Designing a nanobody against a YozE SAM-like protein

The target is a YozE SAM-like domain-containing protein from Aerococcus christensenii, or possibly one domain of it.

Target sequence: MVLRPFYQYVQKYRNPSAQHPTAVEELAELIYLDGDFPKSSTEFHQLSDYIELNSRYSHFVGTFDDVWKAYLNND

Starting nanobody sequence: QVQLVESGGGLVQAGGSLRLSCAASGSTFNIAFMGWYRQAPGKQRELVAAIYRSGLIDYADSVKGRFTLSRDNAKNTVYLQMNSLKPEDTAVYYCNVLAGGDYWGQGTQVTVSS

Modelled complex:
């Protein structure tokens, strides 16, 4: 089975017009707009390292882990 | 498209203060992130302070308690109040805005003399 890239998967959580976005909605929009994000990756370690080493995402490490669990269950 | 206008940099003595501003205009109704990065010669660009759509504000540890970020939502403008400046704060400061795209200001030089 071929996994969609995580970048593509996470787009379903975007809500760019929300005035009070959830953490998942915020993370999805940050990823969408991040031109350096590894857009073809399906690899947890690559994406987890990217998230943990990028200051823009410092408040979203737990949120990323939760979305990753959803990705594994739904892709 | 989003246009960014930065102002407020300059030369200041150690212990002094500066206030940077970054005004975003154009397609700005979906701003996800507004923040300031800085880059000193020979160093990597680092996040200094940022405000997210939710209102969450983050600061680099090196500036906590000295720098204050604020936002005027009506003007889509962020301000960085920099107090108790140190020579180590010398850098080019760049405004970054995520709003349907990833936009960067031209940079403004901040120089702190001892």
């Amino acid at each position: 089975m071929v996994l969609r890239p995580f970048y593509q998967y996470v787009q379903k959580y975007r809500n760019p017009s929300a005035q009070h976005p959830t953490a998942v909605e915020e993370l999805a929009e940050l990823i969408y707009l991040d031109g350096d994000f590894p857009k073809s990756s399906t690899e947890f370690h690559q994406l987890s390292d990217y998230i943990e080493l990028n200051s823009r995402y410092s408040h979203f490490v737990g949120t990323f882990d939760d979305v990753w669990k959803a990705y594994l269950n739904n892709d | 498209q989003v246009q960014l206008v930065e102002s407020g940099g300059g030369l200041v003595q150690a212990g002094g203060s500066l206030r940077l501003s970054c005004a975003a205009s154009g397609s700005t109704f979906n701003i996800a992130f507004m923040g300031w990065y800085r880059q000193a010669p020979g160093k990597q660009r680092e996040l200094v302070a940022a405000i997210y759509r939710s209102g969450l504000i983050d600061y680099a540890d090196s500036v906590k308690g000295r720098f204050t970020l604020s936002r005027d939502n009506a003007k889509n403008t962020v301000y960085l109040q920099m107090n108790s400046l140190k020579p180590e704060d010398t850098a080019v400061y760049y405004c970054n805005v995520l709003a349907g795209g990833d936009y960067w200001g031209q940079g403004t030089q901040v120089t702190v003399s001892s």

Residues are numbered sequentially along each chain, not by an antibody scheme. The target site combines helical residues, including Glu26, Leu30, Leu33 and Ser55 through Ser58, with loop residues such as Pro16, Pro21, His59 and Phe60. The nanobody meets it with three binding loops, CDR1 to CDR3, and part of its framework.

All structures and binding outcomes here are computed, not measured. Each variant is built on and compared with the current lead, initially the starting nanobody.

Problem: What happens on changing the binder's arginine 53 to tyrosine in CDR2?

Solution: The variant is predicted to bind more weakly. Arginine hydrogen-bonds to the target backbone at Asn15 and Pro16 and rests against Pro16 and Pro21. Tyrosine cannot be placed reliably, but its rigid ring probably fails to reproduce those bonds.

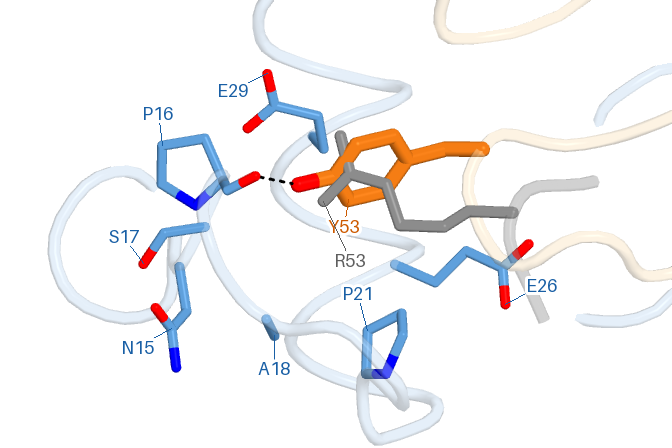
Arginine 53 (gray) to tyrosine (orange), with target residues in blue, including Asn15, Pro16 and Pro21. The close-ups each come from a single predicted structure, whose polar contacts are dashed; a bond that most other predictions lack is treated as absent in the text.

Problem: How does the binder respond to leucine 98 to glutamine in CDR3?

Solution: It is expected to be a weaker binder. Leucine lies against target Leu33 and Arg56. The new arrangement is uncertain, though a polar amide plausibly suits their hydrocarbon surfaces less well.

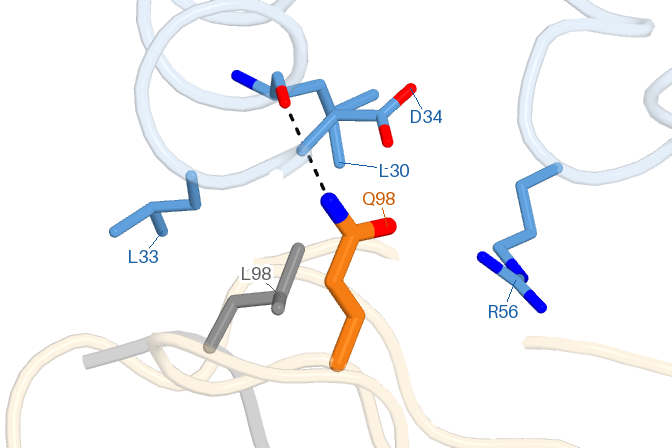
Leucine 98 to glutamine, beside target Leu33 and Arg56.

Problem: Also in CDR3, what does aspartate 102 to isoleucine do?

Solution: Weaker binding is predicted, with no dependable structure. Aspartate only grazes target Leu33 and Arg56, but its negative charge may still attract the arginine.

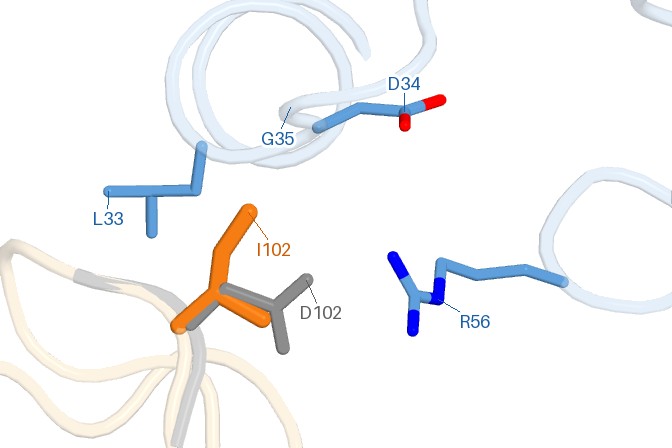
Aspartate 102 to isoleucine, overlaid on the lead's pose near target Leu33 and Arg56.

Problem: Suppose CDR1 takes alanine 32 to isoleucine and phenylalanine 33 to threonine, while CDR3 takes aspartate 102 to threonine. What follows?

Solution: This variant is predicted to bind more weakly. It gives up a ring lying against target Leu30 and Arg56, along with a nearby charge, and enlarges an alanine that skims target Glu29, Leu30 and Leu33. Its geometry is unresolved, and the three effects cannot be separated.

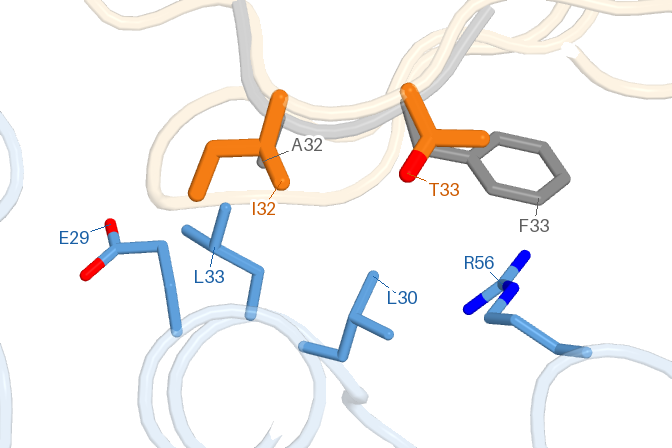
Alanine 32 to isoleucine and phenylalanine 33 to threonine, overlaid on the lead's pose near target Leu30, Leu33 and Arg56.

Problem: What is the effect of asparagine 30 to glycine in CDR1?

Solution: Predicted binding is about the same, so the lead stays. Asparagine rests on target Pro16 whereas glycine hardly reaches it, suggesting that this packing contributes little.

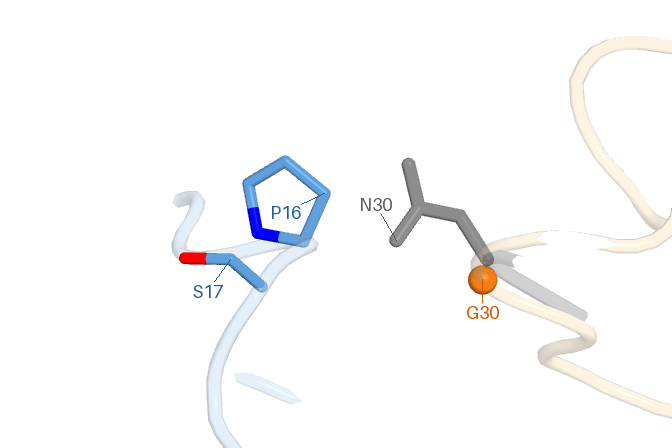
Asparagine 30 to glycine, beside target Pro16 and Ser17.

Problem: How does alanine 32 to serine fare in the same loop?

Solution: A weaker binder is expected. Alanine lightly contacts target Glu29, Leu30 and Leu33. Serine's placement is unclear, but its hydroxyl may be poorly accommodated beside the leucines.

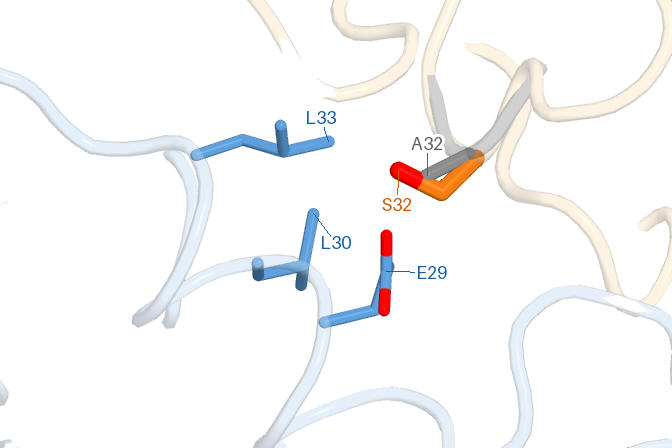
Alanine 32 to serine, overlaid on the lead's pose near target Glu29, Leu30 and Leu33.

Problem: What comes of combining serine 54 to isoleucine in CDR2 with asparagine 96 to glutamate and aspartate 102 to tyrosine in CDR3?

Solution: The combination is predicted to bind more weakly. In the lead, Ser54 hydrogen-bonds to target Glu26, and Asn96 to target Arg56. Disturbing either bond could matter, although no trustworthy structure emerges and no replacement is isolated.

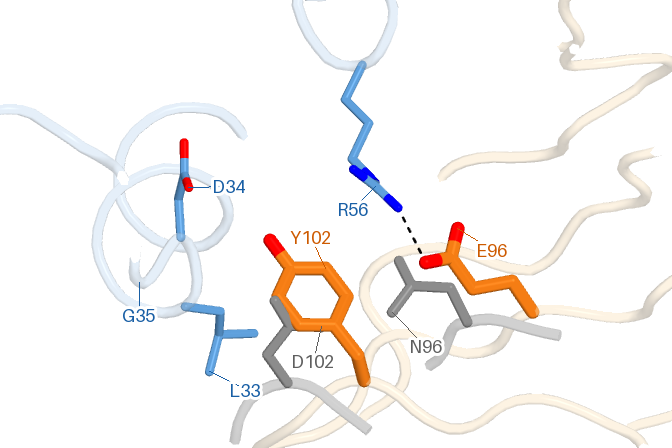
Aspartate 102 to tyrosine and asparagine 96 to glutamate, near target Leu33 and Arg56.

Problem: What if CDR3 takes aspartate 102 to lysine?

Solution: Binding is predicted to weaken. Lysine's position is unsettled, but it brings positive charge to a spot near target Arg56. Together with the isoleucine result, this suggests a preference for an acid here.

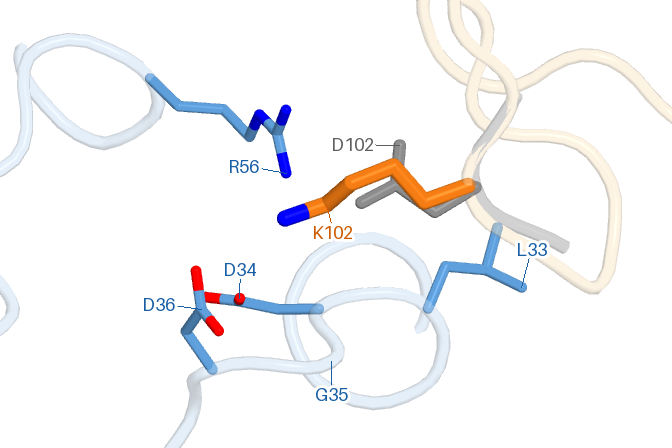
Aspartate 102 to lysine, overlaid on the lead's pose near target Leu33, Asp34 and Arg56.

Problem: What does alanine 99 to methionine do in CDR3?

Solution: The variant is predicted to bind more tightly and becomes the current lead. Both side chains merely brush target Leu33, so the contacts do not explain the gain.

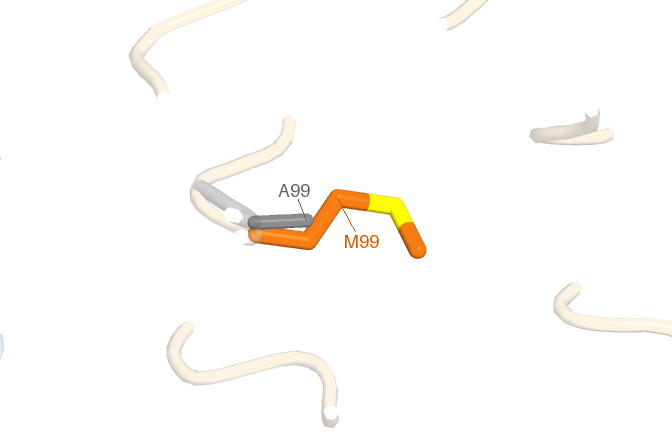
Alanine 99 to methionine, with no target residue close enough to draw.

Problem: How do alanine 32 to phenylalanine and phenylalanine 33 to methionine in CDR1 fare with tyrosine 52 to phenylalanine in CDR2?

Solution: A much weaker binder is expected, with no reliable pose. The lead's Tyr52 lies against target Leu30 and Phe60 and hydrogen-bonds to the backbone of target Arg56. Losing its hydroxyl may hurt, as may crowding binder position 32 or removing the binder's Phe33 ring from target Arg56.

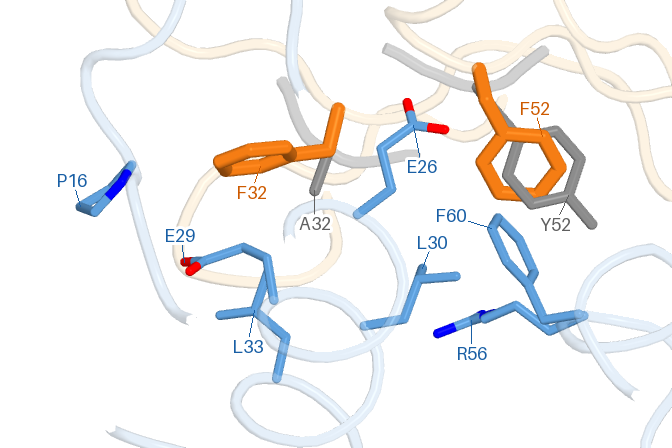
Tyrosine 52 to phenylalanine and alanine 32 to phenylalanine, near target Leu30, Arg56 and Phe60.

Problem: What follows from glycine 100 to arginine in CDR3?

Solution: This variant is predicted to bind more weakly. Glycine makes only glancing contact with target Leu33, and arginine cannot be confidently located, leaving the cause unclear.

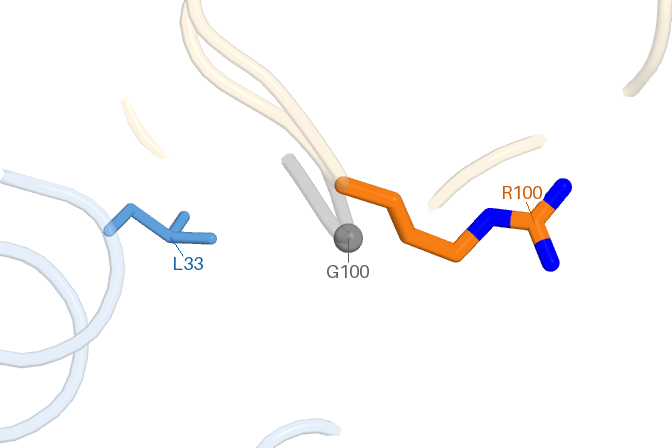
Glycine 100 to arginine, beside target Leu33.

Problem: What if CDR3 takes asparagine 96 to glycine, leucine 98 to arginine and glycine 100 to phenylalanine together?

Solution: Far weaker binding is predicted. The variant removes both the amide bonded to target Arg56 and the leucine against target Leu33 and Arg56. Repulsion between arginines is also possible, but the structure is too uncertain to assign blame.

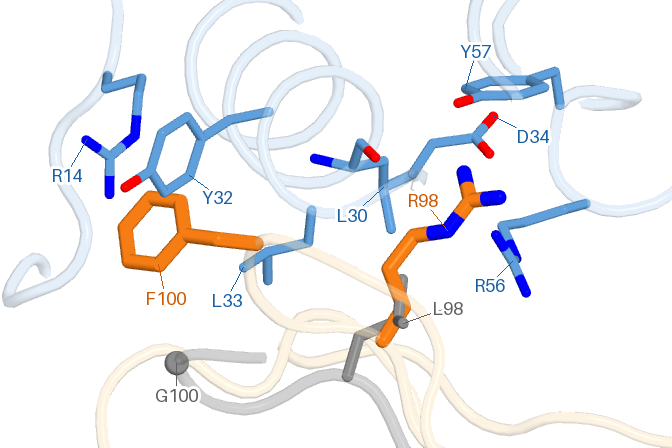
Leucine 98 to arginine and glycine 100 to phenylalanine, overlaid on the lead's pose near target Leu33 and Arg56.

Problem: What results from threonine 28 to valine in CDR1, aspartate 58 to isoleucine in CDR2 and glycine 100 to arginine in CDR3?

Solution: The variant is predicted to bind much more tightly, and all three replacements join Met99 in the current lead. Aspartate hydrogen-bonds to target Ser58 and His59, whereas isoleucine only skims these and Ser55. Binder position 28 still has no lasting contact, and position 100 still grazes target Leu33. Elsewhere, binder Tyr52 gains packing against target Glu26, binder Ser54 meets target Pro21, and binder Asp102 forms a salt bridge with target Arg56. The interface may settle more favorably, though this variant alone cannot credit any one replacement.

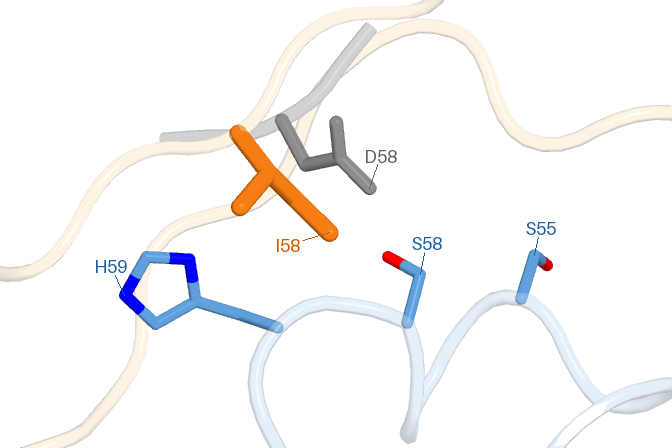
Aspartate 58 to isoleucine, beside target Ser55, Ser58 and His59.

Problem: How do tyrosine 52 to threonine and serine 54 to histidine in CDR2 combine with methionine 99 to tryptophan in CDR3?

Solution: The result is expected to be a much weaker binder, and its pose is undetermined. Threonine probably cannot span target Glu26, Leu30 and Phe60 as tyrosine does, while histidine may crowd target Pro21 and Glu26. Tryptophan's share is unknown.

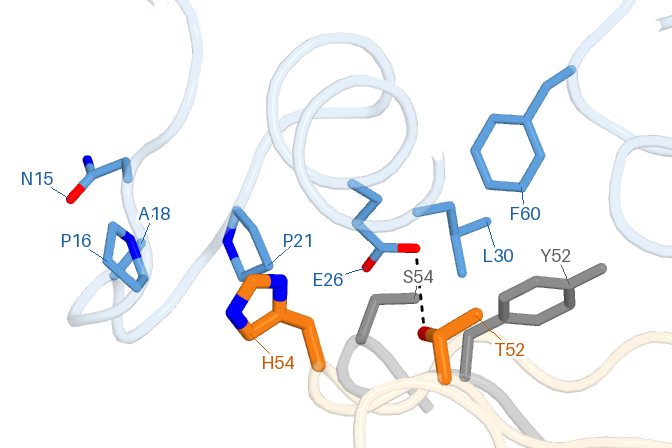
Tyrosine 52 to threonine and serine 54 to histidine, near target Pro21, Glu26, Leu30 and Phe60.

Problem: What does alanine 32 to isoleucine do by itself in CDR1?

Solution: The variant is predicted to bind much more weakly. Alanine only brushes target Leu30 and Leu33, while isoleucine presses against both and Glu29. However, target Glu26 loses its packing with binder Tyr52 and its hydrogen bond to the backbone of binder Arg53. Added bulk seems to buy local contact at the expense of CDR2.

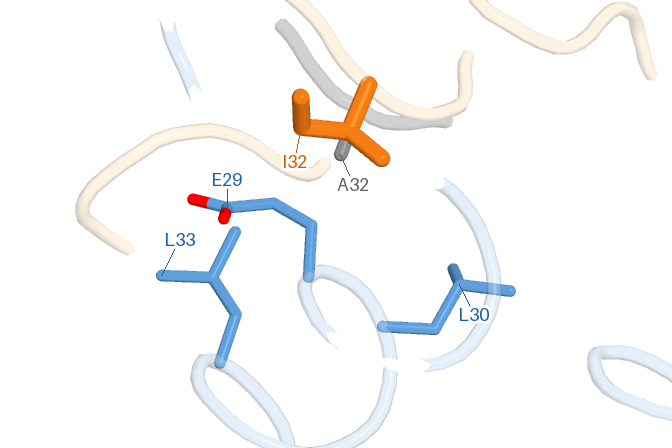
Alanine 32 to isoleucine, beside target Glu29, Leu30 and Leu33.

Problem: What is the outcome of tyrosine 52 to alanine in CDR2, with leucine 98 to methionine and arginine 100 to tryptophan in CDR3?

Solution: Binding is predicted to be far weaker, and the new contacts cannot be established. Alanine has neither the ring that lies against target Glu26, Leu30 and Phe60 nor a hydroxyl to offer the backbone of target Arg56. The two CDR3 replacements may also disturb the fit around target Leu33, so the loss cannot be pinned on one position.

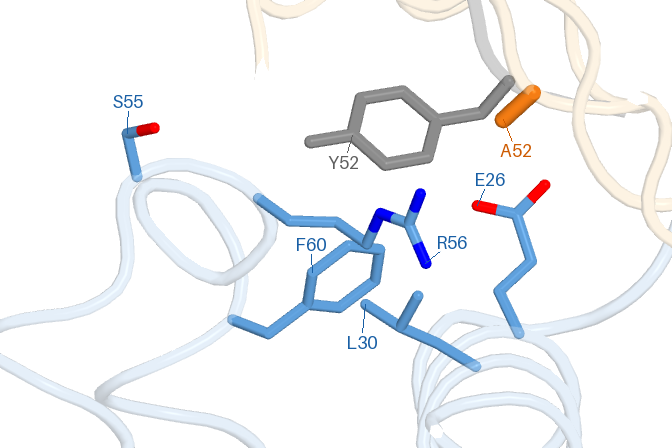
Tyrosine 52 to alanine, near target Glu26, Leu30, Arg56 and Phe60.

Problem: What happens with isoleucine 58 to aspartate, restoring the original CDR2 residue?

Solution: A much weaker binder is expected, even though isoleucine's light contacts give way to hydrogen bonds with target Ser58 and His59 and packing against His59. This isolates isoleucine as important in the current lead. Perhaps those bonds do not repay the cost of stripping water from a charged group.

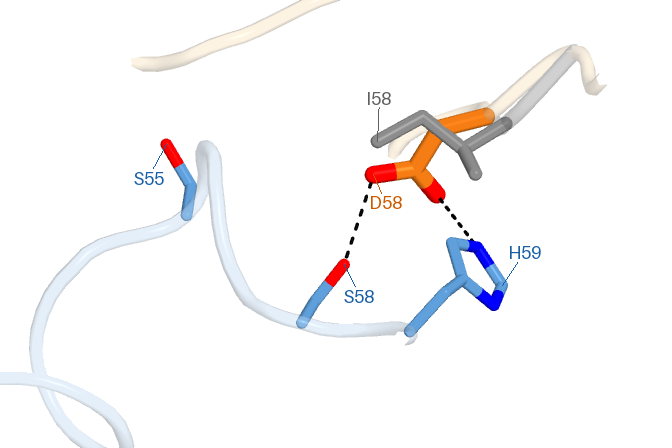
Isoleucine 58 to aspartate, beside target Ser55, Ser58 and His59.

Problem: How does the binder respond to serine 54 to threonine in CDR2?

Solution: It is predicted to bind much more weakly. Serine sits against target Pro21 and hydrogen-bonds to target Glu26 through both its backbone and its side chain. Threonine keeps a hydroxyl but adds a methyl branch. No dependable structure results, though the branch may leave too little room for those bonds to line up.

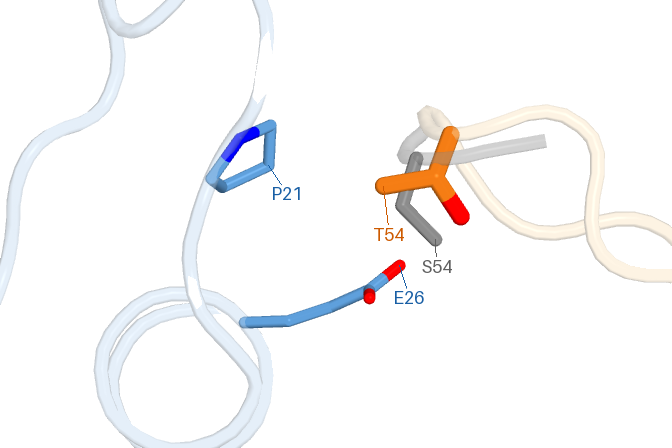
Serine 54 to threonine, beside target Pro21 and Glu26.

Problem: What does arginine 53 to lysine do in the same loop?

Solution: This variant is expected to be a stronger binder and becomes the current lead. Arginine hydrogen-bonds to the target backbone at Asn15 and Pro16 and rests on Pro16. Lysine instead bonds to the target backbone at Pro16 and Ala18 and rests on Pro21, while its own backbone keeps the bond to target Glu26. Binder Asn30 also gains a hydrogen bond to the backbone of target Pro16. Unlike tyrosine, lysine retains a flexible, positively charged donor for backbone carbonyls, and its smaller tip may fit this loop better than arginine's.

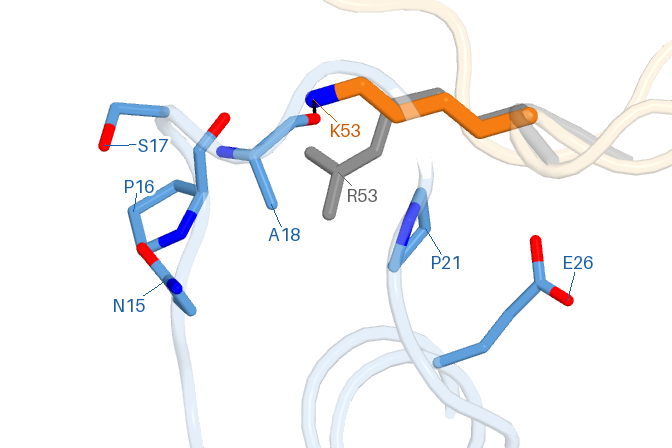
Arginine 53 to lysine, near target Pro16, Ala18, Pro21 and Glu26.

This variant is the best design overall. It is predicted to bind much more tightly than the starting nanobody, with a confidently modelled interface. It carries threonine 28 to valine, arginine 53 to lysine, aspartate 58 to isoleucine, alanine 99 to methionine and glycine 100 to arginine.

Final nanobody sequence: QVQLVESGGGLVQAGGSLRLSCAASGSVFNIAFMGWYRQAPGKQRELVAAIYKSGLIIYADSVKGRFTLSRDNAKNTVYLQMNSLKPEDTAVYYCNVLMRGDYWGQGTQVTVSS

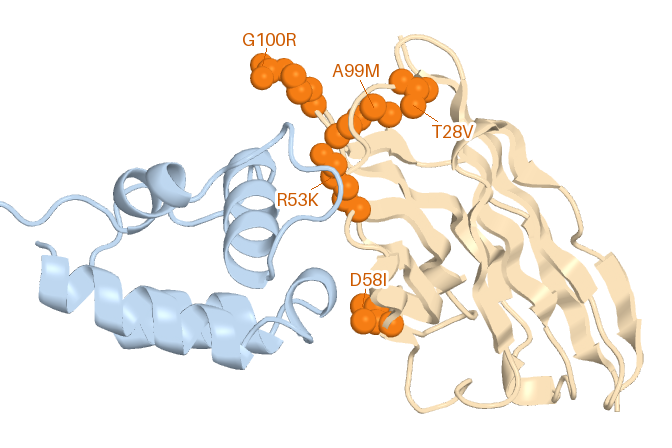
The final complex, with the target pale blue, the binder pale orange and the side chains that differ from the start shown as orange spheres.

The predictions favor a binder that surrounds target Arg56 with complementary groups. Binder Phe33 and Leu98 supply nonpolar surface, Asn96 a hydrogen-bonding amide and Asp102 a negative charge. Binder Tyr52 bonds to that arginine's backbone while laying its ring against target Glu26, Leu30 and Phe60. Single replacements support keeping leucine at 98 and the acid at 102, whereas the evidence for positions 33, 52 and 96 comes only from contacts and combined variants.

Elsewhere on the binder, they favor a flexible positive side chain at 53, preferably lysine, a small serine at 54 to bond with target Glu26, isoleucine over aspartate at 58, and a small nonpolar alanine at 32. Methionine at 99 helps for reasons the contacts do not show. Val28 and Arg100 have no demonstrated benefit of their own, and the arginine alone is unfavorable in an earlier lead.

The changes to avoid, by these predictions, are added bulk at binder positions 32 and 54, polar groups at 32 and 98, and loss of the charge at 53 or 102. Extra local contacts are no guarantee of a gain, since isoleucine at 32 and aspartate at 58 both add them and are still predicted to weaken binding greatly.